The starting design is an antibody Fv that sits on a mostly looped surface of its target, a cupin domain-containing protein from Eubacterium. Every structure and every effect on binding described here is computed, not measured.

Target sequence: MYYTHETEHDYRHGDHGPKYLMMGPKSNFGIVRLRPGDQVSPHHHAVMEENFYILEGQVTITIDGNPHIYAPGDFIHLDSGEVHTLSNPGDLPARFIVVTNPYLDHADKIAND

Starting design: VH: QVQLVQSGAEVKKPGSSVKVSCKASGYIFAEHTIHWVRQAPGQGLEWMGWIRPIFDLQQYNEKFKGRVTITADKSTSTAYMELSSLRSEDTAVYYCARLGEEPSYWGQGTTVTVSS VL: DIQMTQSPSSLSASVGDRVTITCKASQNIDDYAAWYQQKPGKAPKSLISSASDLESGVPSRFSGSGSGTDFTLTISSLQPEDFATYFCQQYFVVPRTFGQGTKVEIK

This is the structural model for those sequences.
Amino acid sequence: MYYTHETEHDYRHGDHGPKYLMMGPKSNFGIVRLRPGDQVSPHHHAVMEENFYILEGQVTITIDGNPHIYAPGDFIHLDSGEVHTLSNPGDLPARFIVVTNPYLDHADKIAND
Amino acid sequence: QVQLVQSGAEVKKPGSSVKVSCKASGYIFAEHTIHWVRQAPGQGLEWMGWIRPIFDLQQYNEKFKGRVTITADKSTSTAYMELSSLRSEDTAVYYCARLGEEPSYWGQGTTVTVSS
Amino acid sequence: DIQMTQSPSSLSASVGDRVTITCKASQNIDDYAAWYQQKPGKAPKSLISSASDLESGVPSRFSGSGSGTDFTLTISSLQPEDFATYFCQQYFVVPRTFGQGTKVEIK
């Protein structure tokens, strides 16, 4: 059994980016905060799947070139191989849960042209 | 204290194979990815591939795909890199490393010399 | 592959100098940049991850900055033990790639 609380963890960049509540050995569970204007470059994963659950604000997720806006309570599953980006083009911060399986230490990401 | 200890230097002929070992200690070996990186004399660093021992899952740099095999033995906490069809340009120091968002840990390096 | 281009390839400096090394990625790598120090005959040593996160046990005179494509390693006051070769690395995508290195030499 393992217990933690999100306040025991710091965002990687102080006020934004990921903070991981559990890193492996098999799955990764994190919370991500995006400031207004933050984005993640297009990429896909060779093996891992990703699951997103929106906690606060809105997140634009572009999947295989198709953008959609997601709000608190929305759940998004990405299979391996699906090209995606995440952004917060709005004026308020956004937060979401990210769960990846299998956990691969960022060893599995492939850039897209 | 995390340690990665590699096998000793090797001198090989062109066309042969080399297998370098990397014994890990001070952490749970199966739960962390091991990378292989080489450095030719006077050159920069070149990533070869990784293994995640808990899944027995590997990925290779396409440059080496077909010639490199990365394996792990969880019972001995040892990773291996085998490079086949050796050429003179494969002369390098070969490192195993634990890389990621944690502090990196590097083996001491294994010099492989492919005689011309 | 994402190319990491370091500048300068070498520099001469004195103890106490402020040293700046830059690294440019051929594509956006967000903040997935790392910096390593390597002394002759030794394995690389981690200095910085996530562009700006100082590794445990690394002196505070080292700092990193940048995101996207442009990254900087700064040594605020060069010490005798800092004469080495420095490499940047991207770990945003496979294959992981390194810069060509910057040799910091005594003036």

Numbering is sequential along each chain, with no antibody scheme. Binder residues are marked VH or VL, and all others belong to the target.

VH lies across target Pro25, Lys26, Val47 and the loop from Pro102 to Ala107, chiefly through CDR-H2. On VL, CDR-L1 and CDR-L2 meet target Arg12, His13, Ser41 and His106, while CDR-L3 runs along the strand from Lys109 to Ala111. Each trial mutates the best design so far, called the template, and is compared with it.

What does VL p.Phe92Asp, in CDR-L3, do to the design?

It ranks better and becomes the template. The phenylalanine rested against target Ser41 and Lys109. Aspartate keeps the Lys109 contact, adds a salt bridge to it and forms hydrogen bonds with His106. A small acid seems to suit this basic, polar patch better than an aromatic ring.

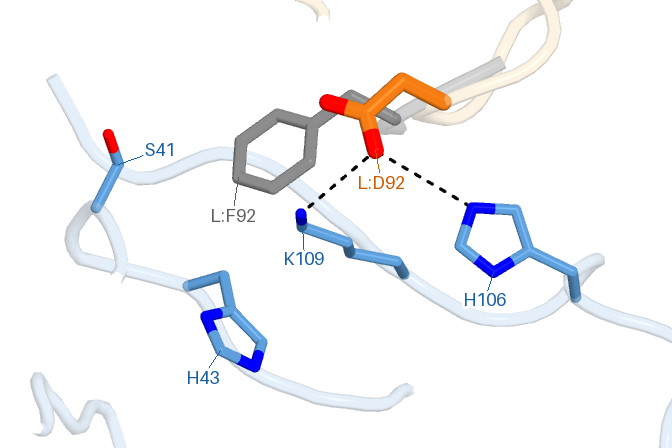
VL p.Phe92Asp, with the old side chain in gray, the new one in orange, and target Ser41, His43, His106 and Lys109 in blue. Throughout, dashed lines are the polar contacts of just the one model drawn; the text follows the consensus of the predictions, so the two can differ.

How do VL p.Tyr32Lys in CDR-L1 and VL p.Arg96Gln in CDR-L3 fare together?

The pair ranks worse and is dropped. The tyrosine lay against target Arg12 and His106, whereas lysine finds no lasting partner. VL position 96 only grazes the target with either side chain. Elsewhere, VH gains contacts with His106, but VL Ser50 loses its hydrogen bond to Arg12. Trading a ring for a positive charge near Arg12 may be the problem, though the mutations are not tested separately.

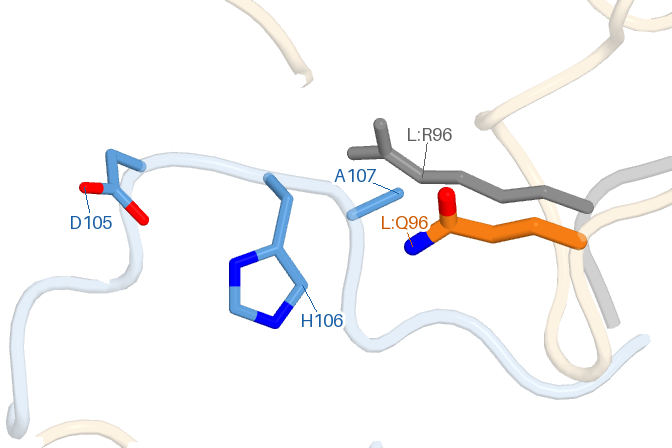
VL p.Arg96Gln with target Asp105, His106 and Ala107.

What follows from VL p.Asp92Leu in CDR-L3?

The design ranks far worse, so aspartate stays. Leucine still touches target Lys109 but cannot supply the salt bridge, and the hydrogen bonds to His106 disappear. Since the two side chains have similar shapes, polar chemistry is probably what matters here.

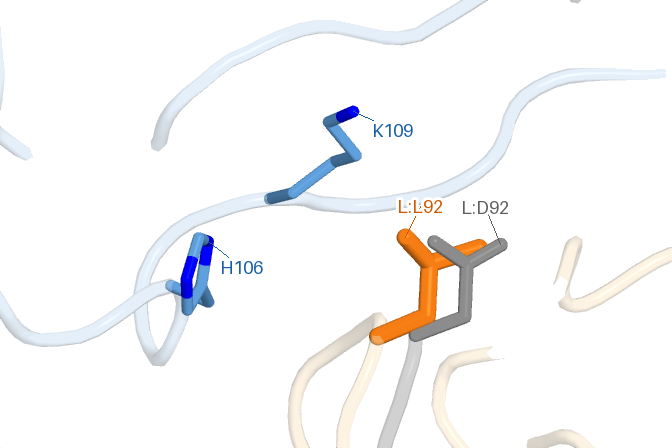
VL p.Asp92Leu beside target His106 and Lys109.

Where does VH p.Phe55Ile, in CDR-H2, leave the ranking?

It stays about level, and the template is unchanged. The phenylalanine lay against target Lys26 and Pro102, and isoleucine retains only Pro102. A smaller hydrophobic side chain appears sufficient, with the Lys26 contact adding little.

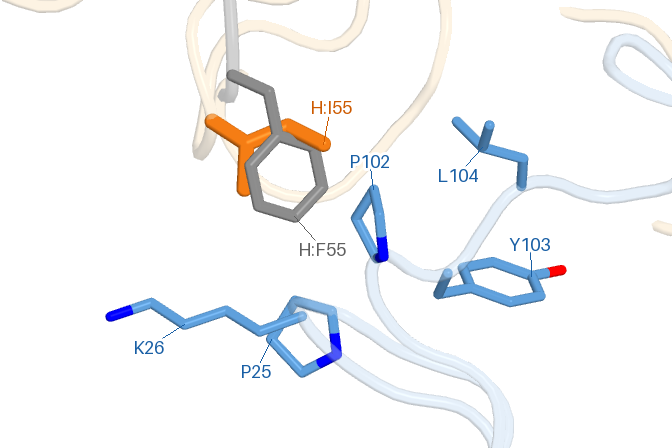
VH p.Phe55Ile with target Pro25, Lys26 and Pro102 to Leu104.

What is the effect of VH p.Arg52Ser in the same loop?

The variant ranks about the same and is not adopted. The arginine hydrogen-bonded to the backbone of target Pro25 and Tyr103, leaned on Tyr103 and Leu104, and formed a salt bridge with Asp105. Serine merely brushes Leu104. The contacts do not explain why so much can be lost at no evident cost.

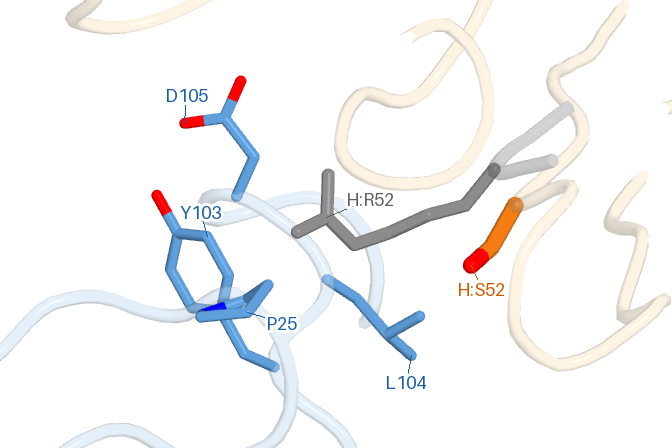
VH p.Arg52Ser with target Pro25, Tyr103, Leu104 and Asp105.

How does the design respond to VH p.Thr33Leu in CDR-H1?

It ranks far better, and the mutation is carried forward. The threonine's hydrogen bond to target Asp105 gives way to leucine packing against Leu104. Burying nonpolar surface plausibly gains more than a hydrogen bond for which water can compete. The gain comes even though VH Arg52 stops packing against Tyr103 and VH Ile54 leaves Pro25.

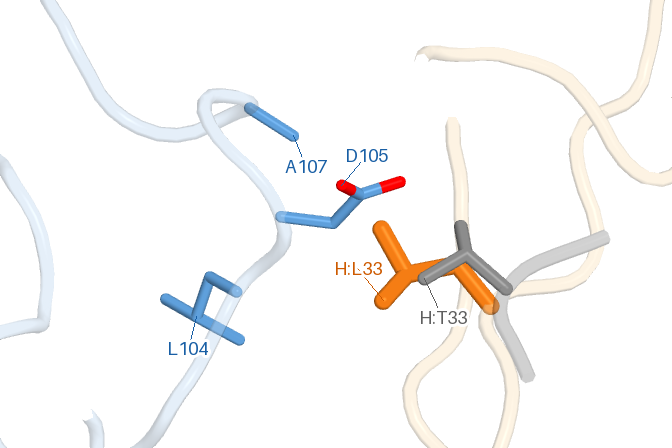
VH p.Thr33Leu near target Leu104, Asp105 and Ala107.

What comes of VL p.Val94Gly in CDR-L3?

This trial ranks far worse, and valine is retained. Glycine preserves the backbone hydrogen bond with target Lys109 but loses the valine's packing against Asp108 and Ile110. VH Gln59 also loses a hydrogen bond to Asp108. Backbone pairing alone seems insufficient, and glycine may also loosen the loop.

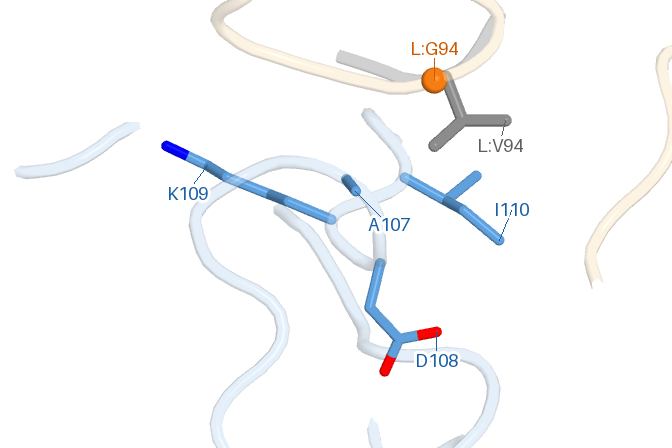
VL p.Val94Gly alongside target Ala107 to Ile110.

How does VL p.Asp31Trp, in CDR-L1, compare with the template?

It ranks far worse and is set aside. In the template, the aspartate lies against target Arg12 and forms a salt bridge with it. Tryptophan rests on His13 instead, while VL Asp30 loses its hydrogen bond to His13 and VL Tyr32 parts from Arg12. Both the missing charge and the added bulk may disturb this cluster.

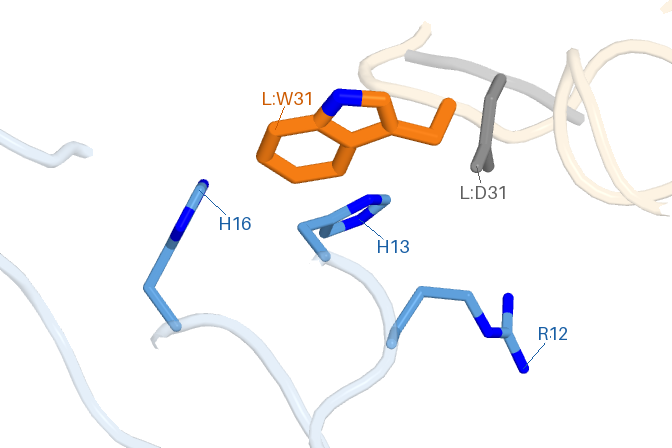
VL p.Asp31Trp with target Arg12, His13 and His16.

What happens when VH p.Leu99Ile in CDR-H3 accompanies VL p.Tyr32Gln in CDR-L1?

The combination ranks far worse, leaving the template as it was. The leucine only skimmed target Asp105, while the tyrosine packed against Arg12 and His106. The variant cannot be placed reliably on the target, so its contacts are unknown. Losing the ring is a reasonable suspect, but either mutation could be responsible.

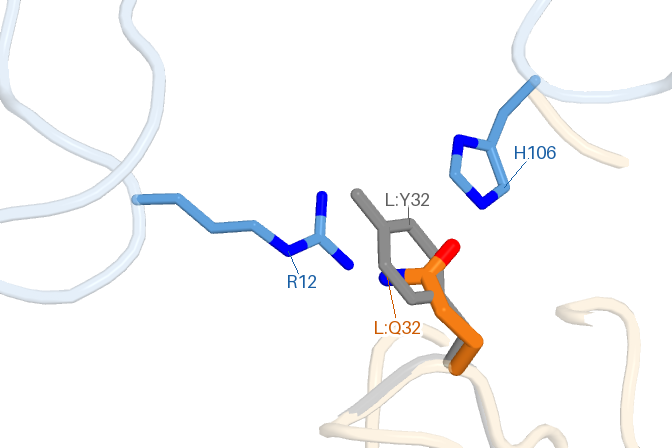
VL p.Tyr32Gln, overlaid on the earlier design's pose, with target Arg12 and His106.

What about VH p.Leu33Phe in CDR-H1 together with VH p.Glu101Asp in CDR-H3?

The result ranks worse, and neither is kept. Phenylalanine maintains the contact with target Leu104 and reaches Ala107, but VH Arg52 loses its hydrogen bonds to the target backbone. Aspartate preserves the glutamate's salt bridge with Arg12, yet sits near the like charge of Asp105. Crowding by the ring, repulsion between the acids, or both could account for the decline.

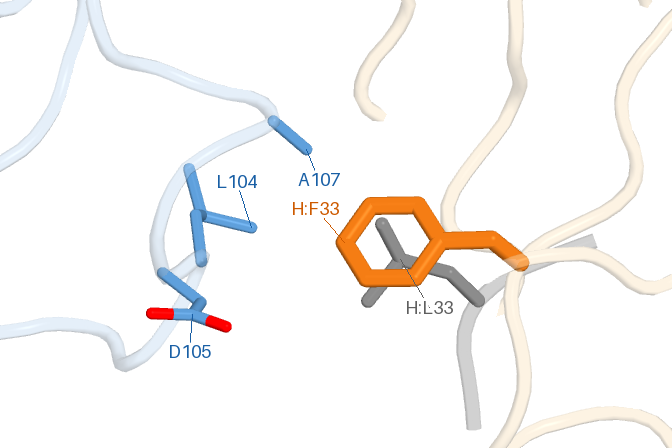
VH p.Leu33Phe near target Leu104, Asp105 and Ala107.

Where do VH p.Ile54Leu in CDR-H2 and VL p.Val94Leu in CDR-L3 take the design?

Together they rank better, and both enter the template. VH position 54 shifts from target Lys26 to Pro25. VL position 94 moves its packing from Asp108 and Ile110 to Ala107, keeping the backbone bond with Lys109. VL Arg96 gains a hydrogen bond to the His106 backbone, while VH Gln59 loses its bond to Asp108. The leucines may fit these nonpolar partners more closely, but neither can be credited alone.

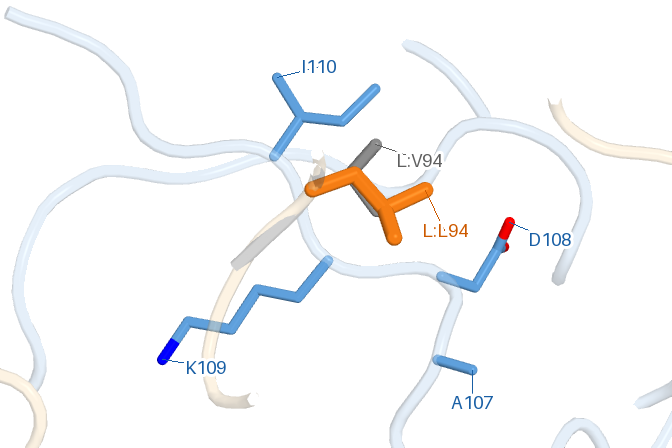
VL p.Val94Leu alongside target Ala107 to Ile110.

How does pairing VL p.Asp30Lys in CDR-L1 with VL p.Leu94Gly in CDR-L3 turn out?

It ranks far worse and is discarded. The aspartate hydrogen-bonded to target His13, whereas lysine brings a positive charge close to Lys109. Glycine makes backbone hydrogen bonds with Ala107 and Lys109 but gives up the leucine's packing against Ala107, and VH Trp50 loses its hold on that residue too. Repulsion and lost packing are both plausible causes, which this trial cannot separate.

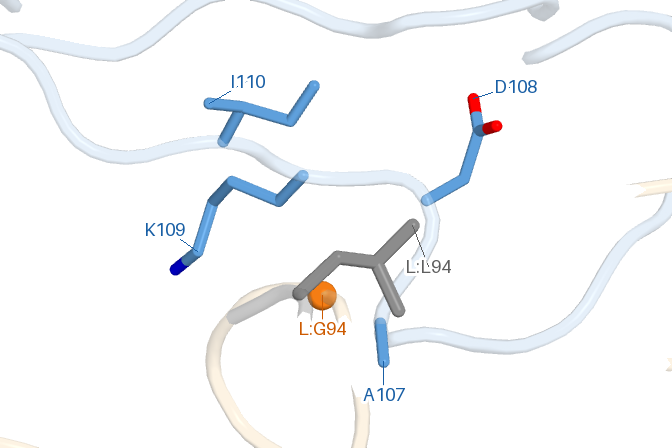
VL p.Leu94Gly with target Ala107 to Ile110.

What does VL p.Tyr91Ser, in CDR-L3, bring?

The design ranks worse, so tyrosine remains. The ring had only glancing contact with target Arg12 and His106, and serine just reaches His106. However, VL Arg96 loses its hydrogen bond to the His106 backbone, suggesting that the tyrosine helps by holding its neighbours in place.

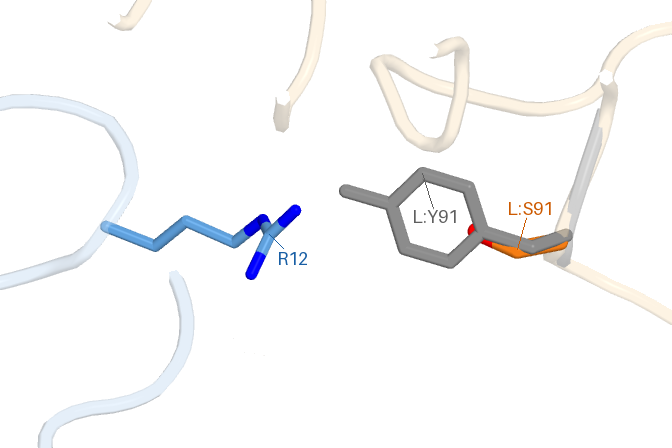
VL p.Tyr91Ser near target Arg12.

How does VL p.Tyr32Thr fare in CDR-L1?

It ranks far worse than the template and is not retained. The tyrosine spanned target Arg12 and His106, but threonine scarcely reaches Arg12. VH Glu101 loses its salt bridge to Arg12, VL Asp31 its packing there, and VL Asp92 a hydrogen bond with His106. Flat rings pack well against arginine and histidine, and this one appears to organize the surrounding polar contacts.

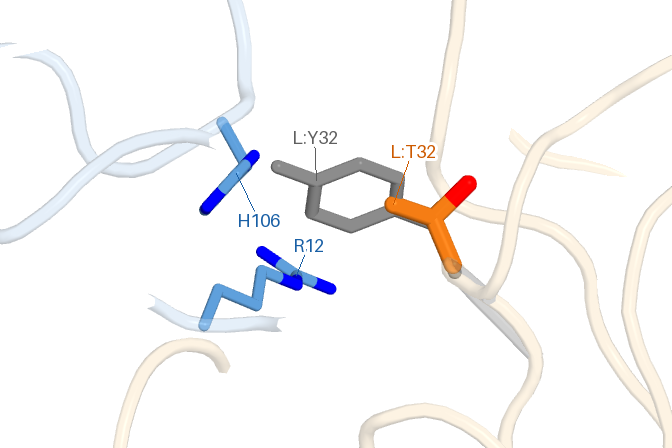
VL p.Tyr32Thr with target Arg12 and His106.

What results from VL p.Glu55Arg in CDR-L2?

The ranking is essentially unchanged, and the template keeps glutamate. Neither side chain has a persistent contact with the target, which probably explains why even a charge reversal is tolerated.

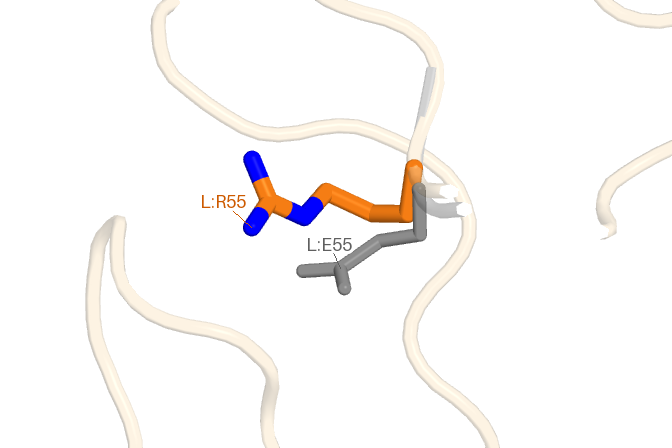
VL p.Glu55Arg, with no target residue close enough to be drawn.

How does VL p.Leu94Gly, in CDR-L3, do on its own?

It ranks far worse, and leucine stays. The backbone bond with target Lys109 survives, but the packing against Ala107 is gone, as is that of VL Asp92 against Lys109. Glycine is thus enough to cause a large drop without VL p.Asp30Lys, whose own effect remains unknown.

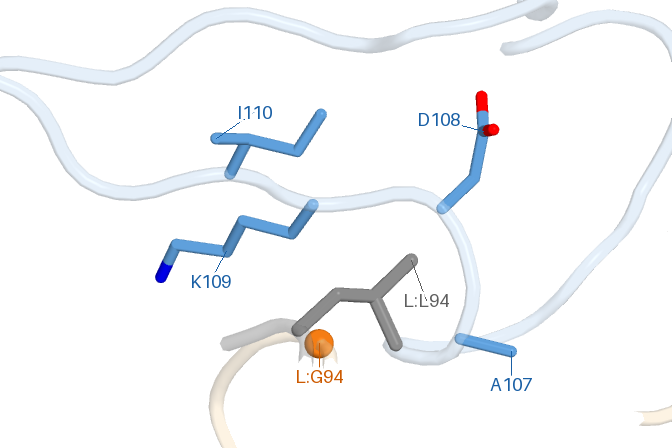
VL p.Leu94Gly beside target Ala107, Asp108, Lys109 and Ile110.

The best design overall carries VH p.Thr33Leu, VH p.Ile54Leu, VL p.Phe92Asp and VL p.Val94Leu. It ranks far better than the start, and its interface is predicted with confidence.

Final design: VH: QVQLVQSGAEVKKPGSSVKVSCKASGYIFAEHLIHWVRQAPGQGLEWMGWIRPLFDLQQYNEKFKGRVTITADKSTSTAYMELSSLRSEDTAVYYCARLGEEPSYWGQGTTVTVSS VL: DIQMTQSPSSLSASVGDRVTITCKASQNIDDYAAWYQQKPGKAPKSLISSASDLESGVPSRFSGSGSGTDFTLTISSLQPEDFATYFCQQYDVLPRTFGQGTKVEIK

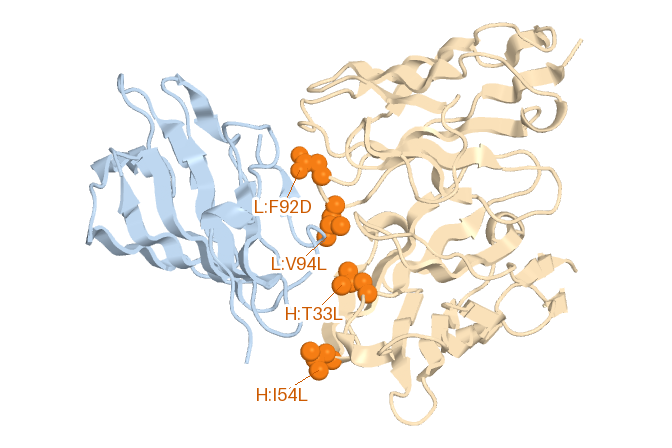
The whole final complex, with the target in pale blue, the binder in pale orange and the side chains that differ from the start as orange spheres.

Against this target, the predictions favor acids facing basic residues: VL Asp92 at target His106 and Lys109, and VL Asp31, joined by VH Glu101, at Arg12. Between them they favor the aromatic ring of VL Tyr32, with VL Tyr91 in apparent support. They also favor medium-sized aliphatic side chains: VH Leu33 against target Leu104, and valine or leucine at VL position 94, where the backbone pairs with Lys109. The advantage of leucine there is seen only together with VH Leu54 against Pro25.

VH positions 52 and 55 and VL position 55 tolerate the substitutions tried. To preserve predicted binding, avoid glycine at VL position 94, hydrophobic residues at VL position 92, tryptophan at VL position 31, and small polar replacements for VL Tyr32 or VL Tyr91. More tentatively, because the evidence comes from paired mutations, avoid extra bulk at VH position 33 and like charges near target Asp105 or Lys109.